Target, a ubiquitin-like domain-containing protein from Stephania japonica: MEVKLEAMQGEEFTIEIGYFDTVFEIKEKIEKYQGIPISAQTLIFNGNAMIDERNTEFYKILHQSQMKLIVDDKSDGCGALLRRKVMLEFTLDDKRVCFGAFLTSSVSLLKERIQGLLRVQANQLGLFFMGNEMMDHQVLGDYVVSDFSEINVQIIKPL

Starting minibinder: SIYIFYFAGESYFFLRRVIKKGVKLAKENPGLRDYVIAMLQHLLNNVKSIFLKRRARRALKELQ

Structure prediction before any mutation:
Amino acid sequence: MEVKLEAMQGEEFTIEIGYFDTVFEIKEKIEKYQGIPISAQTLIFNGNAMIDERNTEFYKILHQSQMKLIVDDKSDGCGALLRRKVMLEFTLDDKRVCFGAFLTSSVSLLKERIQGLLRVQANQLGLFFMGNEMMDHQVLGDYVVSDFSEINVQIIKPL
Amino acid sequence: SIYIFYFAGESYFFLRRVIKKGVKLAKENPGLRDYVIAMLQHLLNNVKSIFLKRRARRALKELQ
């Protein structure tokens, strides 16, 4: 059966659910379709928050029933700072390459990613943050980076 | 300038944060406005989530 979901800010979408799906299974489908983690989801039906272990029959959900989806807008609740990704900008000449990296990523790993994206050899690259060369054995978290931190990429010429 | 964005497989929360901080960056650094607009257009065209699409559209309107 199809059900309609409406978020607090007016986003609307439909999903196909089973007649006996649990609320948890419905949240799994929302995660698959919208990318929103189950832990961030609260489903409201007839003014009440639905319980993950109950099913569509318990709530008397029917074809084309409408429910509200609340998406947690607070922090992700993950307390492991070094497991957080930061969005970085890598500049080489007139190119600006942007991707997310974990704070636990090694500098050598970053160079390998840039090699794949810009088709340059990683062993020819120097990465510079705030004028300081980043060393291959160190991790990104050894440098005080944040989202949109700029890392200058230089091609190191053979001697 | 050539912009290359690689956000495939990134989480909902990561992309939500990138949009929010991108808008702040563009407002504080006018020279980066075109870069952030290009990023938001890339996200709008490549994310599946209607929630992220809406955030990207609102961010684009705020910067234009």
């Amino acid at each position: 059966m199809e059900v309609k979901l409406e978020a607090m800010q007016g986003e609307e979408f439909t999903i196909e659910i089973g007649y006996f799906d649990t609320v948890f299974e419905i949240k799994e489908k929302i995660e698959k379709y919208q990318g929103i983690p189950i832990s961030a989801q609260t489903l409201i039906f007839n003014g009440n928050a639905m319980i993950d272990e109950r099913n569509t029959e318990f709530y008397k959900i029917l074809h084309q029933s409408q429910m509200k989806l609340i998406v947690d807008d607070k922090s992700d609740g993950c307390g492991a700072l070094l497991r957080r990704k930061v969005m970085l900008e890598f500049t080489l000449d007139d190119k600006r390459v942007c991707f997310g990296a974990f704070l636990t990523s090694s500098v050598s790993l970053l160079k390998e990613r840039i090699q794949g994206l810009l088709r340059v050899q990683a062993n020819q690259l120097g990465l510079f943050f705030m004028g300081n060369e980043m060393m291959d054995h160190q991790v990104l978290g050894d440098y005080v980076v944040s989202d949109f931190s700029e890392i200058n990429v230089q091609i190191i010429k053979p001697l | 300038s050539i912009y290359i964005f690689y956000f495939a497989g990134e989480s909902y929360f990561f992309l939500r944060r990138v949009i929010k901080k991108g808008v702040k960056l563009a407002k504080e650094n006018p020279g980066l406005r075109d870069y952030v607009i290009a990023m938001l257009q890339h996200l709008l065209n490549n994310v599946k989530s209607i929630f992220l699409k809406r955030r990207a559209r609102r961010a684009l309107k705020e910067l234009q």

All structures and binding effects here come from computation rather than measurement.

## Trial 1: position 54

Problem: Would you expect R to K at position 54 to help this binder engage the target?

Solution: No, predicted engagement seems unaffected. In the binder's third helix, R54 rests against target Q9 and E11 and forms a salt bridge with E11. Lysine, also long and positive, keeps the bridge and hydrogen-bonds to the backbone of Q9, so it plausibly does the same job. The starting design stays.

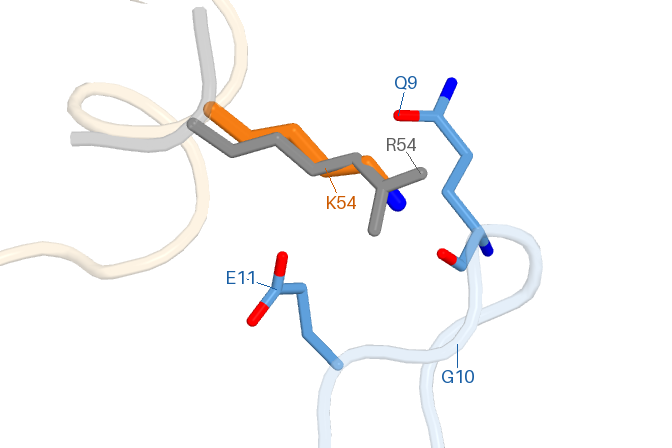
R to K at position 54, with the old side chain gray, the new one orange, and target Q9, G10 and E11 blue. These views use one predicted model apiece and draw its polar contacts as dashes; a bond that most other predictions lack is treated as absent in the text.

## Trial 2: position 32

Problem: Suppose someone swapped L to E at position 32. Would that be an upgrade for binding?

Solution: Yes, a predicted upgrade. L32, in the binder's second helix, only grazes target R96. Glutamate forms a salt bridge with that arginine, which apparently outweighs lying near the target's negative E89. This becomes the best design so far.

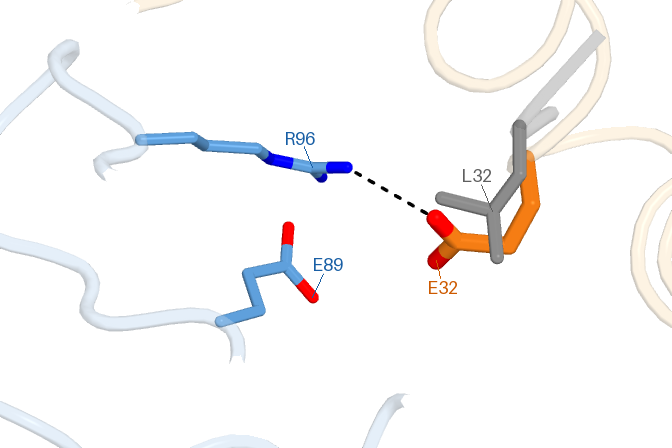
L to E at position 32, with target E89 and R96.

## Trial 3: position 50

Problem: Would I to F at position 50 disrupt binding to the target?

Solution: No, modelled binding looks undisturbed. I50, in the third helix, leans on target F13 and makes a backbone hydrogen bond to target Q34. Phenylalanine keeps both contacts and reaches target E11. Elsewhere, binder F13 gains contact with target V71, while binder R16 loses a hydrogen bond to the backbone of target D72. The larger ring brings no net benefit, and I50 stays.

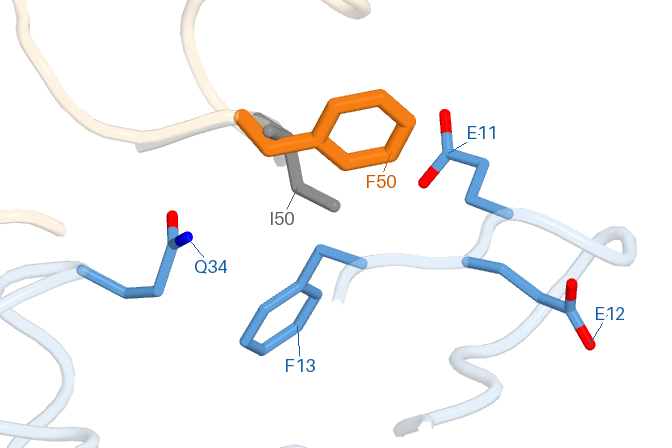
I to F at position 50, with target E11, E12, F13 and Q34.

## Trial 4: position 10

Problem: Should E to Q at position 10 be avoided?

Solution: Yes, predicted binding drops. E10, in a binder loop, lies against target K85 and forms a salt bridge with it. Glutamine is about the same size and still touches K85, but offers only a hydrogen bond. The missing charge is the likely cost, even though binder Y6 gains contact with target F99. E10 stays.

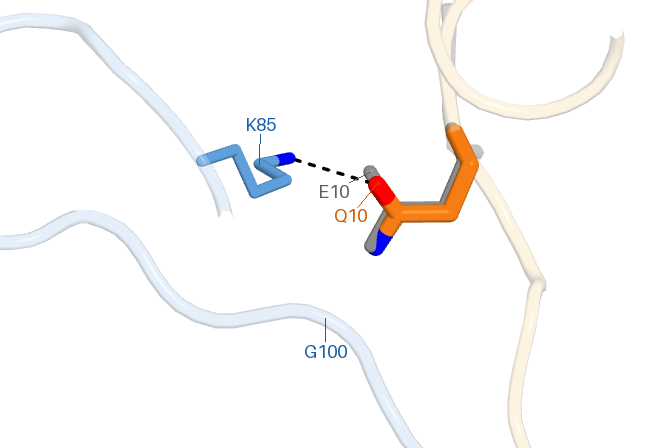
E to Q at position 10, with target K85 and G100.

## Trial 5: position 10

Problem: Would you expect E to L at position 10 to help the binder engage the target?

Solution: No, it is predicted to hinder engagement. Leucine gives up the salt bridge and merely brushes target K85 and M87. Binder Y6 again gains target F99, but binder F14 loses target G100. Both a polar and a nonpolar replacement fall short, which suggests that the negative charge matters. E10 is kept.

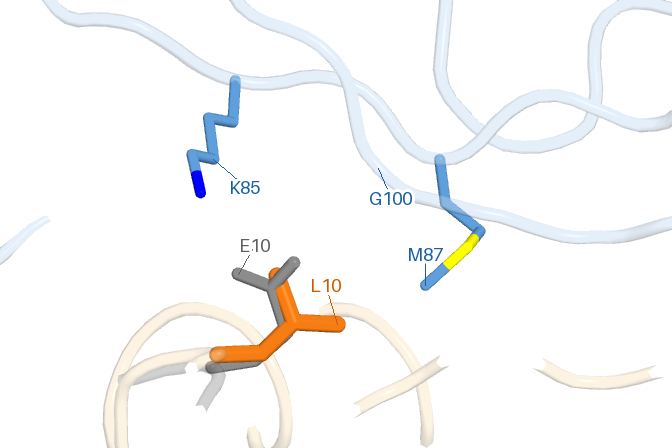
E to L at position 10, with target K85, M87 and G100.

## Trial 6: position 50

Problem: Suppose I to T at position 50 were swapped in. Would that be an upgrade?

Solution: No, the prediction is more of a wash. Threonine loses isoleucine's contact with target F13, but keeps the backbone bond to target Q34 and adds another hydrogen bond to it. Binder S49 and F51 also gain bonds to Q34, while binder R16 loses some contact with target D72 and D73. The polar gains may offset these losses. I50 stays.

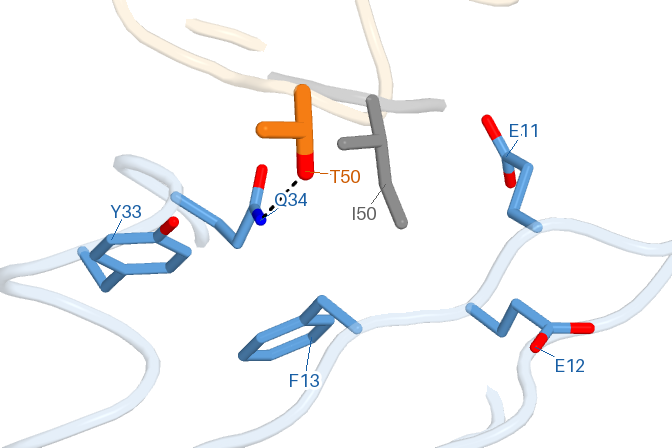
I to T at position 50, with target E11, E12, F13, Y33 and Q34.

## Trial 7: position 54

Problem: With E32 now in the binder, would R to K at position 54 disrupt binding?

Solution: No, computed binding looks undisturbed. Lysine again touches target E11 and bonds to the backbone of target Q9, though this time arginine's salt bridge to E11 is lost. The outcome is the same with or without that bridge, so it probably contributes little. R54 remains.

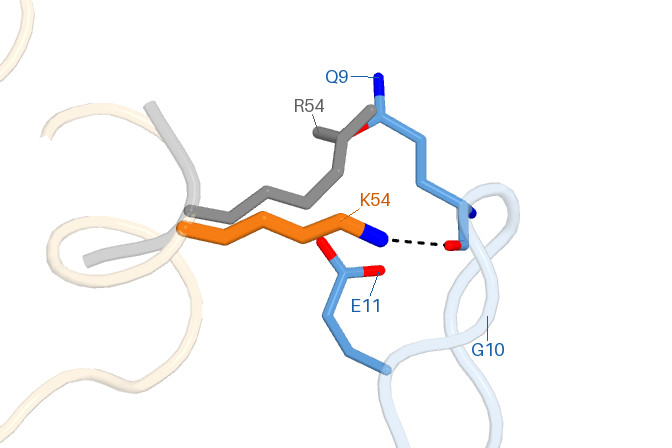
R to K at position 54, with target Q9, G10 and E11.

## Trial 8: position 55

Problem: Should R to D at position 55 be avoided?

Solution: Not necessarily; it is predicted to be neutral. R55, in the third helix, forms a salt bridge with target D73, whereas aspartate makes no lasting contact. Binder R16 also loses some contact with target D72 and D73. These losses do not show in the outcome, perhaps because charge pairs exposed to water are often worth little. The change is not adopted.

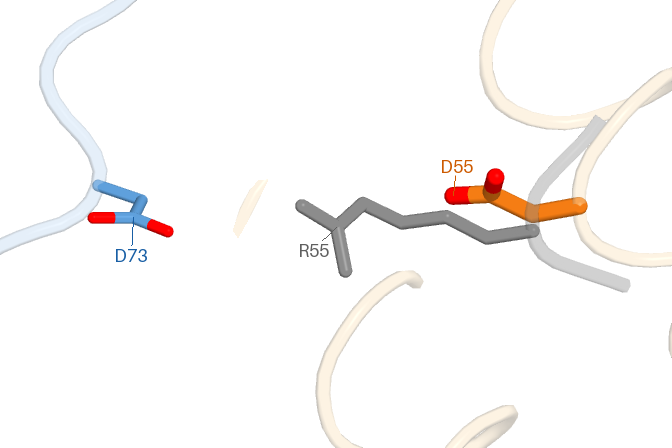
R to D at position 55, with target D73.

## Trial 9: position 35

Problem: Would you expect Y to W at position 35 to help engagement?

Solution: No, engagement seems unaffected in the model. Y35, in the second helix, lies against target E89, R96, C98 and F148. Tryptophan covers the same residues, so either aromatic ring appears to suit this surface. Y35 stays.

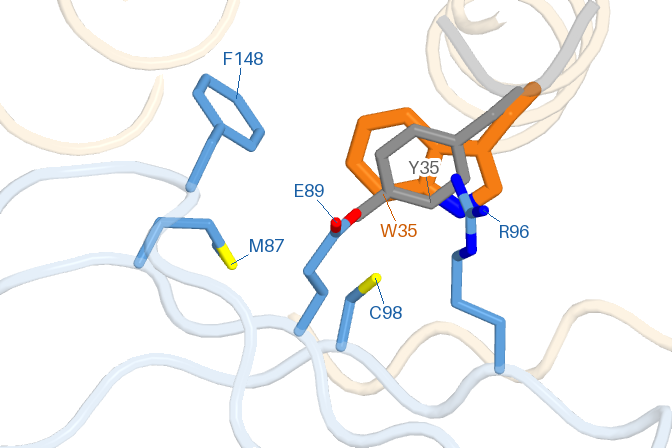
Y to W at position 35, with target M87, E89, R96, C98 and F148.

## Trial 10: position 6

Problem: Suppose someone swapped Y to D at position 6. Would that be an upgrade for binding?

Solution: Yes, an upgrade is predicted. Y6, in the loop after the binder's strand, pairs its backbone with target C98 and touches target L117. Aspartate keeps both contacts and adds a salt bridge to target R113, the likely source of the gain. The best design so far now carries D6 and E32.

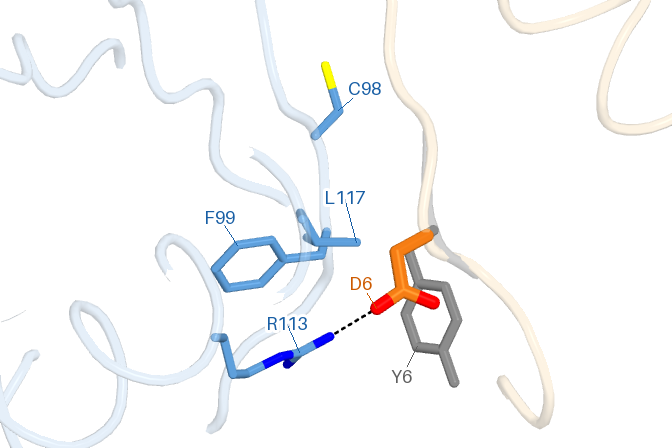
Y to D at position 6, with target C98, F99, R113 and L117.

## Trial 11: position 18

Problem: Would V to S at position 18 disrupt binding to the target?

Solution: No, predicted binding looks undisturbed. V18, in the first helix, sits against target M87, while the small, polar serine only skims M87 and F148. Binder K21 also loses its salt bridge to target D147. Neither contact seems essential, though V18 is kept.

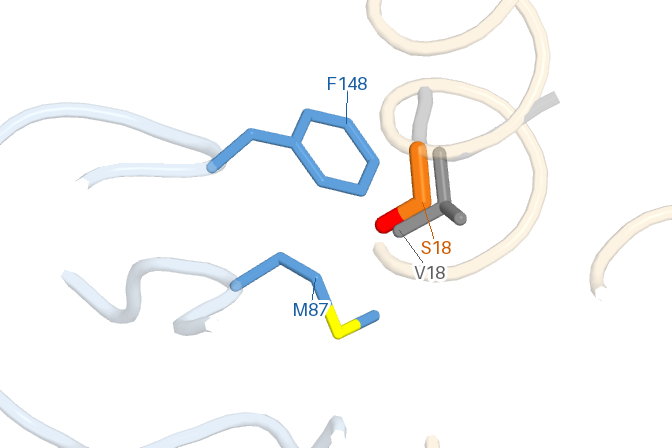
V to S at position 18, with target M87 and F148.

## Trial 12: position 2

Problem: Should I to V at position 2 be avoided?

Solution: Not necessarily; the computed effect is neutral. I2, in the binder's strand, makes backbone hydrogen bonds with target D94 and R96 and touches target K95. Valine preserves all of this, probably because it also suits a strand and the bonds involve only the main chain. I2 stays.

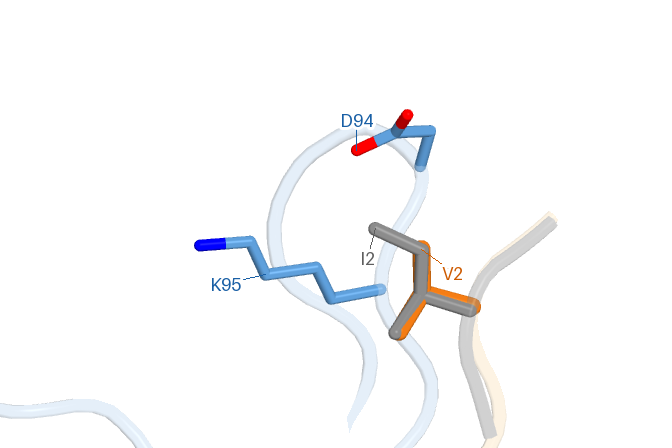
I to V at position 2, with target D94 and K95.

## Trial 13: position 50

Problem: Would you expect I to V at position 50 to help the binder engage the target?

Solution: No, modelled engagement seems unaffected. Valine trades contact with target F13 for contact with target E11 and Q34. The backbone bond to Q34 survives, as it does with phenylalanine and threonine, which may be why the side chain matters so little. I50 remains.

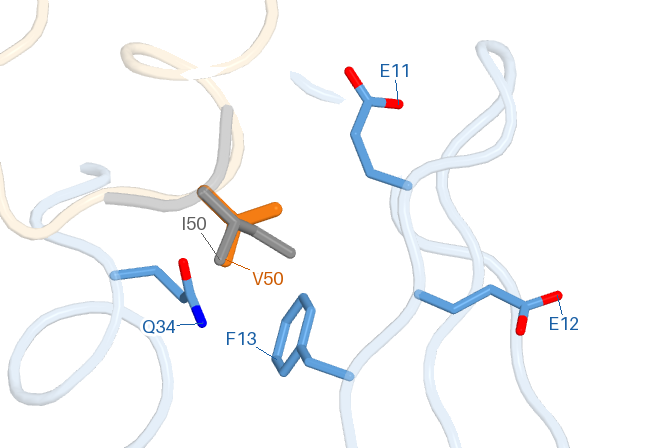
I to V at position 50, with target E11, E12, F13 and Q34.

## Trial 14: position 39

Problem: Suppose M to A at position 39 were swapped in. Would that be an upgrade?

Solution: No, it is expected to be a wash. M39, in the second helix, touches target F148, and the short alanine has no consistent contact. Binder K21, L25 and Y35 also meet F148, which may make methionine dispensable. M39 stays.

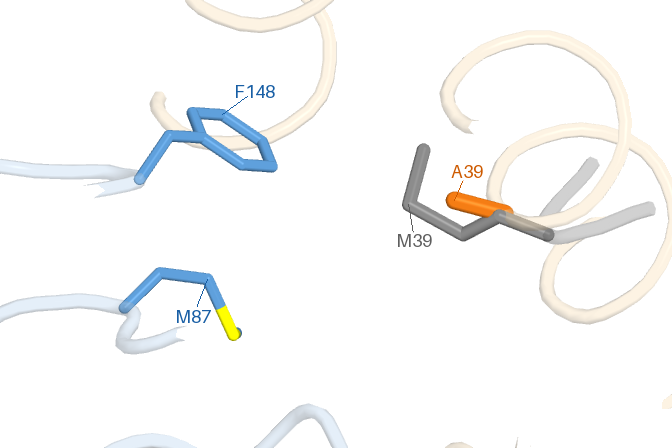
M to A at position 39, with target M87 and F148.

## Trial 15: position 25

Problem: Would L to K at position 25 disrupt binding to the target?

Solution: No, it enhances predicted binding. L25, in the first helix, rests on target F148, and so does lysine, whose long stem can lie against a ring. Elsewhere, binder R17 gains contact with target R84, while binder Y3 loses target R96 and binder F14 loses target V86. These contacts do not clearly explain the gain. K25 joins D6 and E32 in the best design so far.

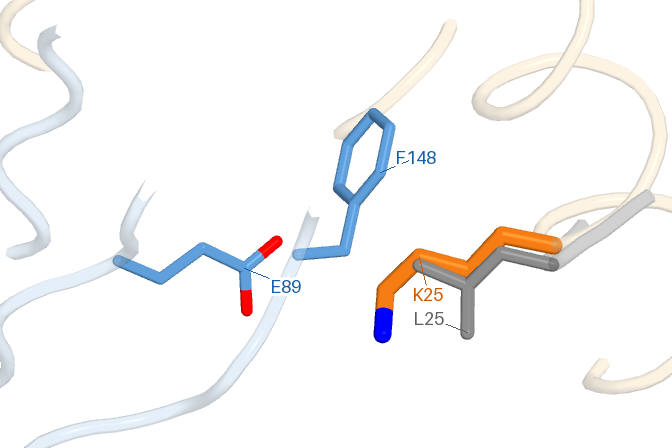
L to K at position 25, with target E89 and F148.

## Trial 16: position 17

Problem: Should R to F at position 17 be avoided?

Solution: Yes, predicted binding drops sharply. R17, in the first helix, forms a salt bridge with target D147 and a hydrogen bond to the backbone of target K85, despite lying against the positive target R84. Phenylalanine can make neither bond and only touches D147. Binder K21 loses its own contact and bridge with D147, and binder F7 loses target F99. The collapse of this polar network probably explains the large drop. R17 stays.

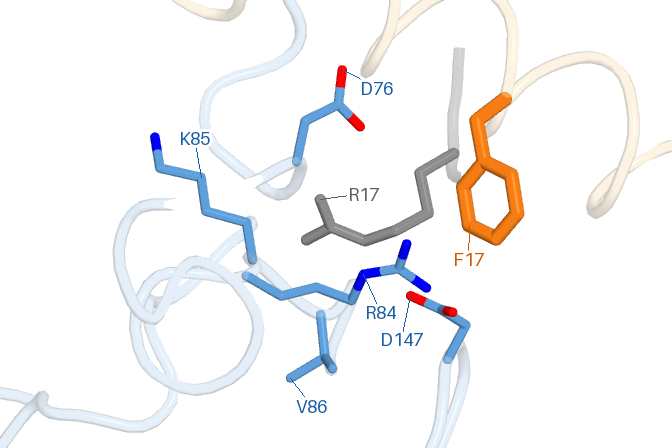
R to F at position 17, with target D76, R84, K85, V86 and D147.

## The resulting design

The best design overall combines Y to D at position 6, L to K at position 25 and L to E at position 32. It is predicted to bind far better than the start, with a confidently modelled interface.

Final sequence: SIYIFDFAGESYFFLRRVIKKGVKKAKENPGERDYVIAMLQHLLNNVKSIFLKRRARRALKELQ

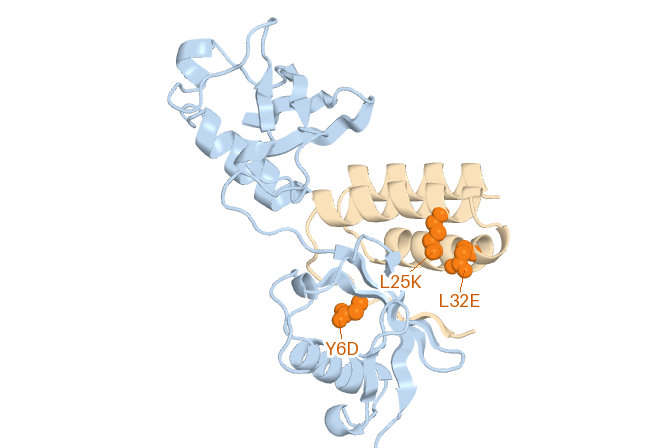
The whole final complex, with the target pale blue, the binder pale orange and the side chains that differ from the start as orange spheres.

## What this target wants

The predictions favor well-placed charges. On the binder, they favor arginine at position 17, facing target D147 and the K85 backbone, and acidic side chains at positions 6, 10 and 32, facing target R113, K85 and R96 respectively. They also prefer lysine to leaume at position 25, for reasons that remain unclear.

These charges surround a modelled framework in which the binder's backbone at positions 2, 4 and 6 pairs with target D94, R96 and C98. Aromatic binder residues supply much of the packing: F7 and F14 on target M87, F13 on target P37 and V71, Y35 on target C98 and F148, and F51 on target F13. Of these aromatics only Y35 is varied, so the importance of the others is inferred from their contacts.

Binder positions 2, 18, 35, 39, 50, 54 and 55 tolerate the single changes tried, and larger rings at 35 or 50 bring no predicted gain. The predictions argue against removing the negative charge at position 10 and, above all, against replacing the arginine at position 17 with a nonpolar ring.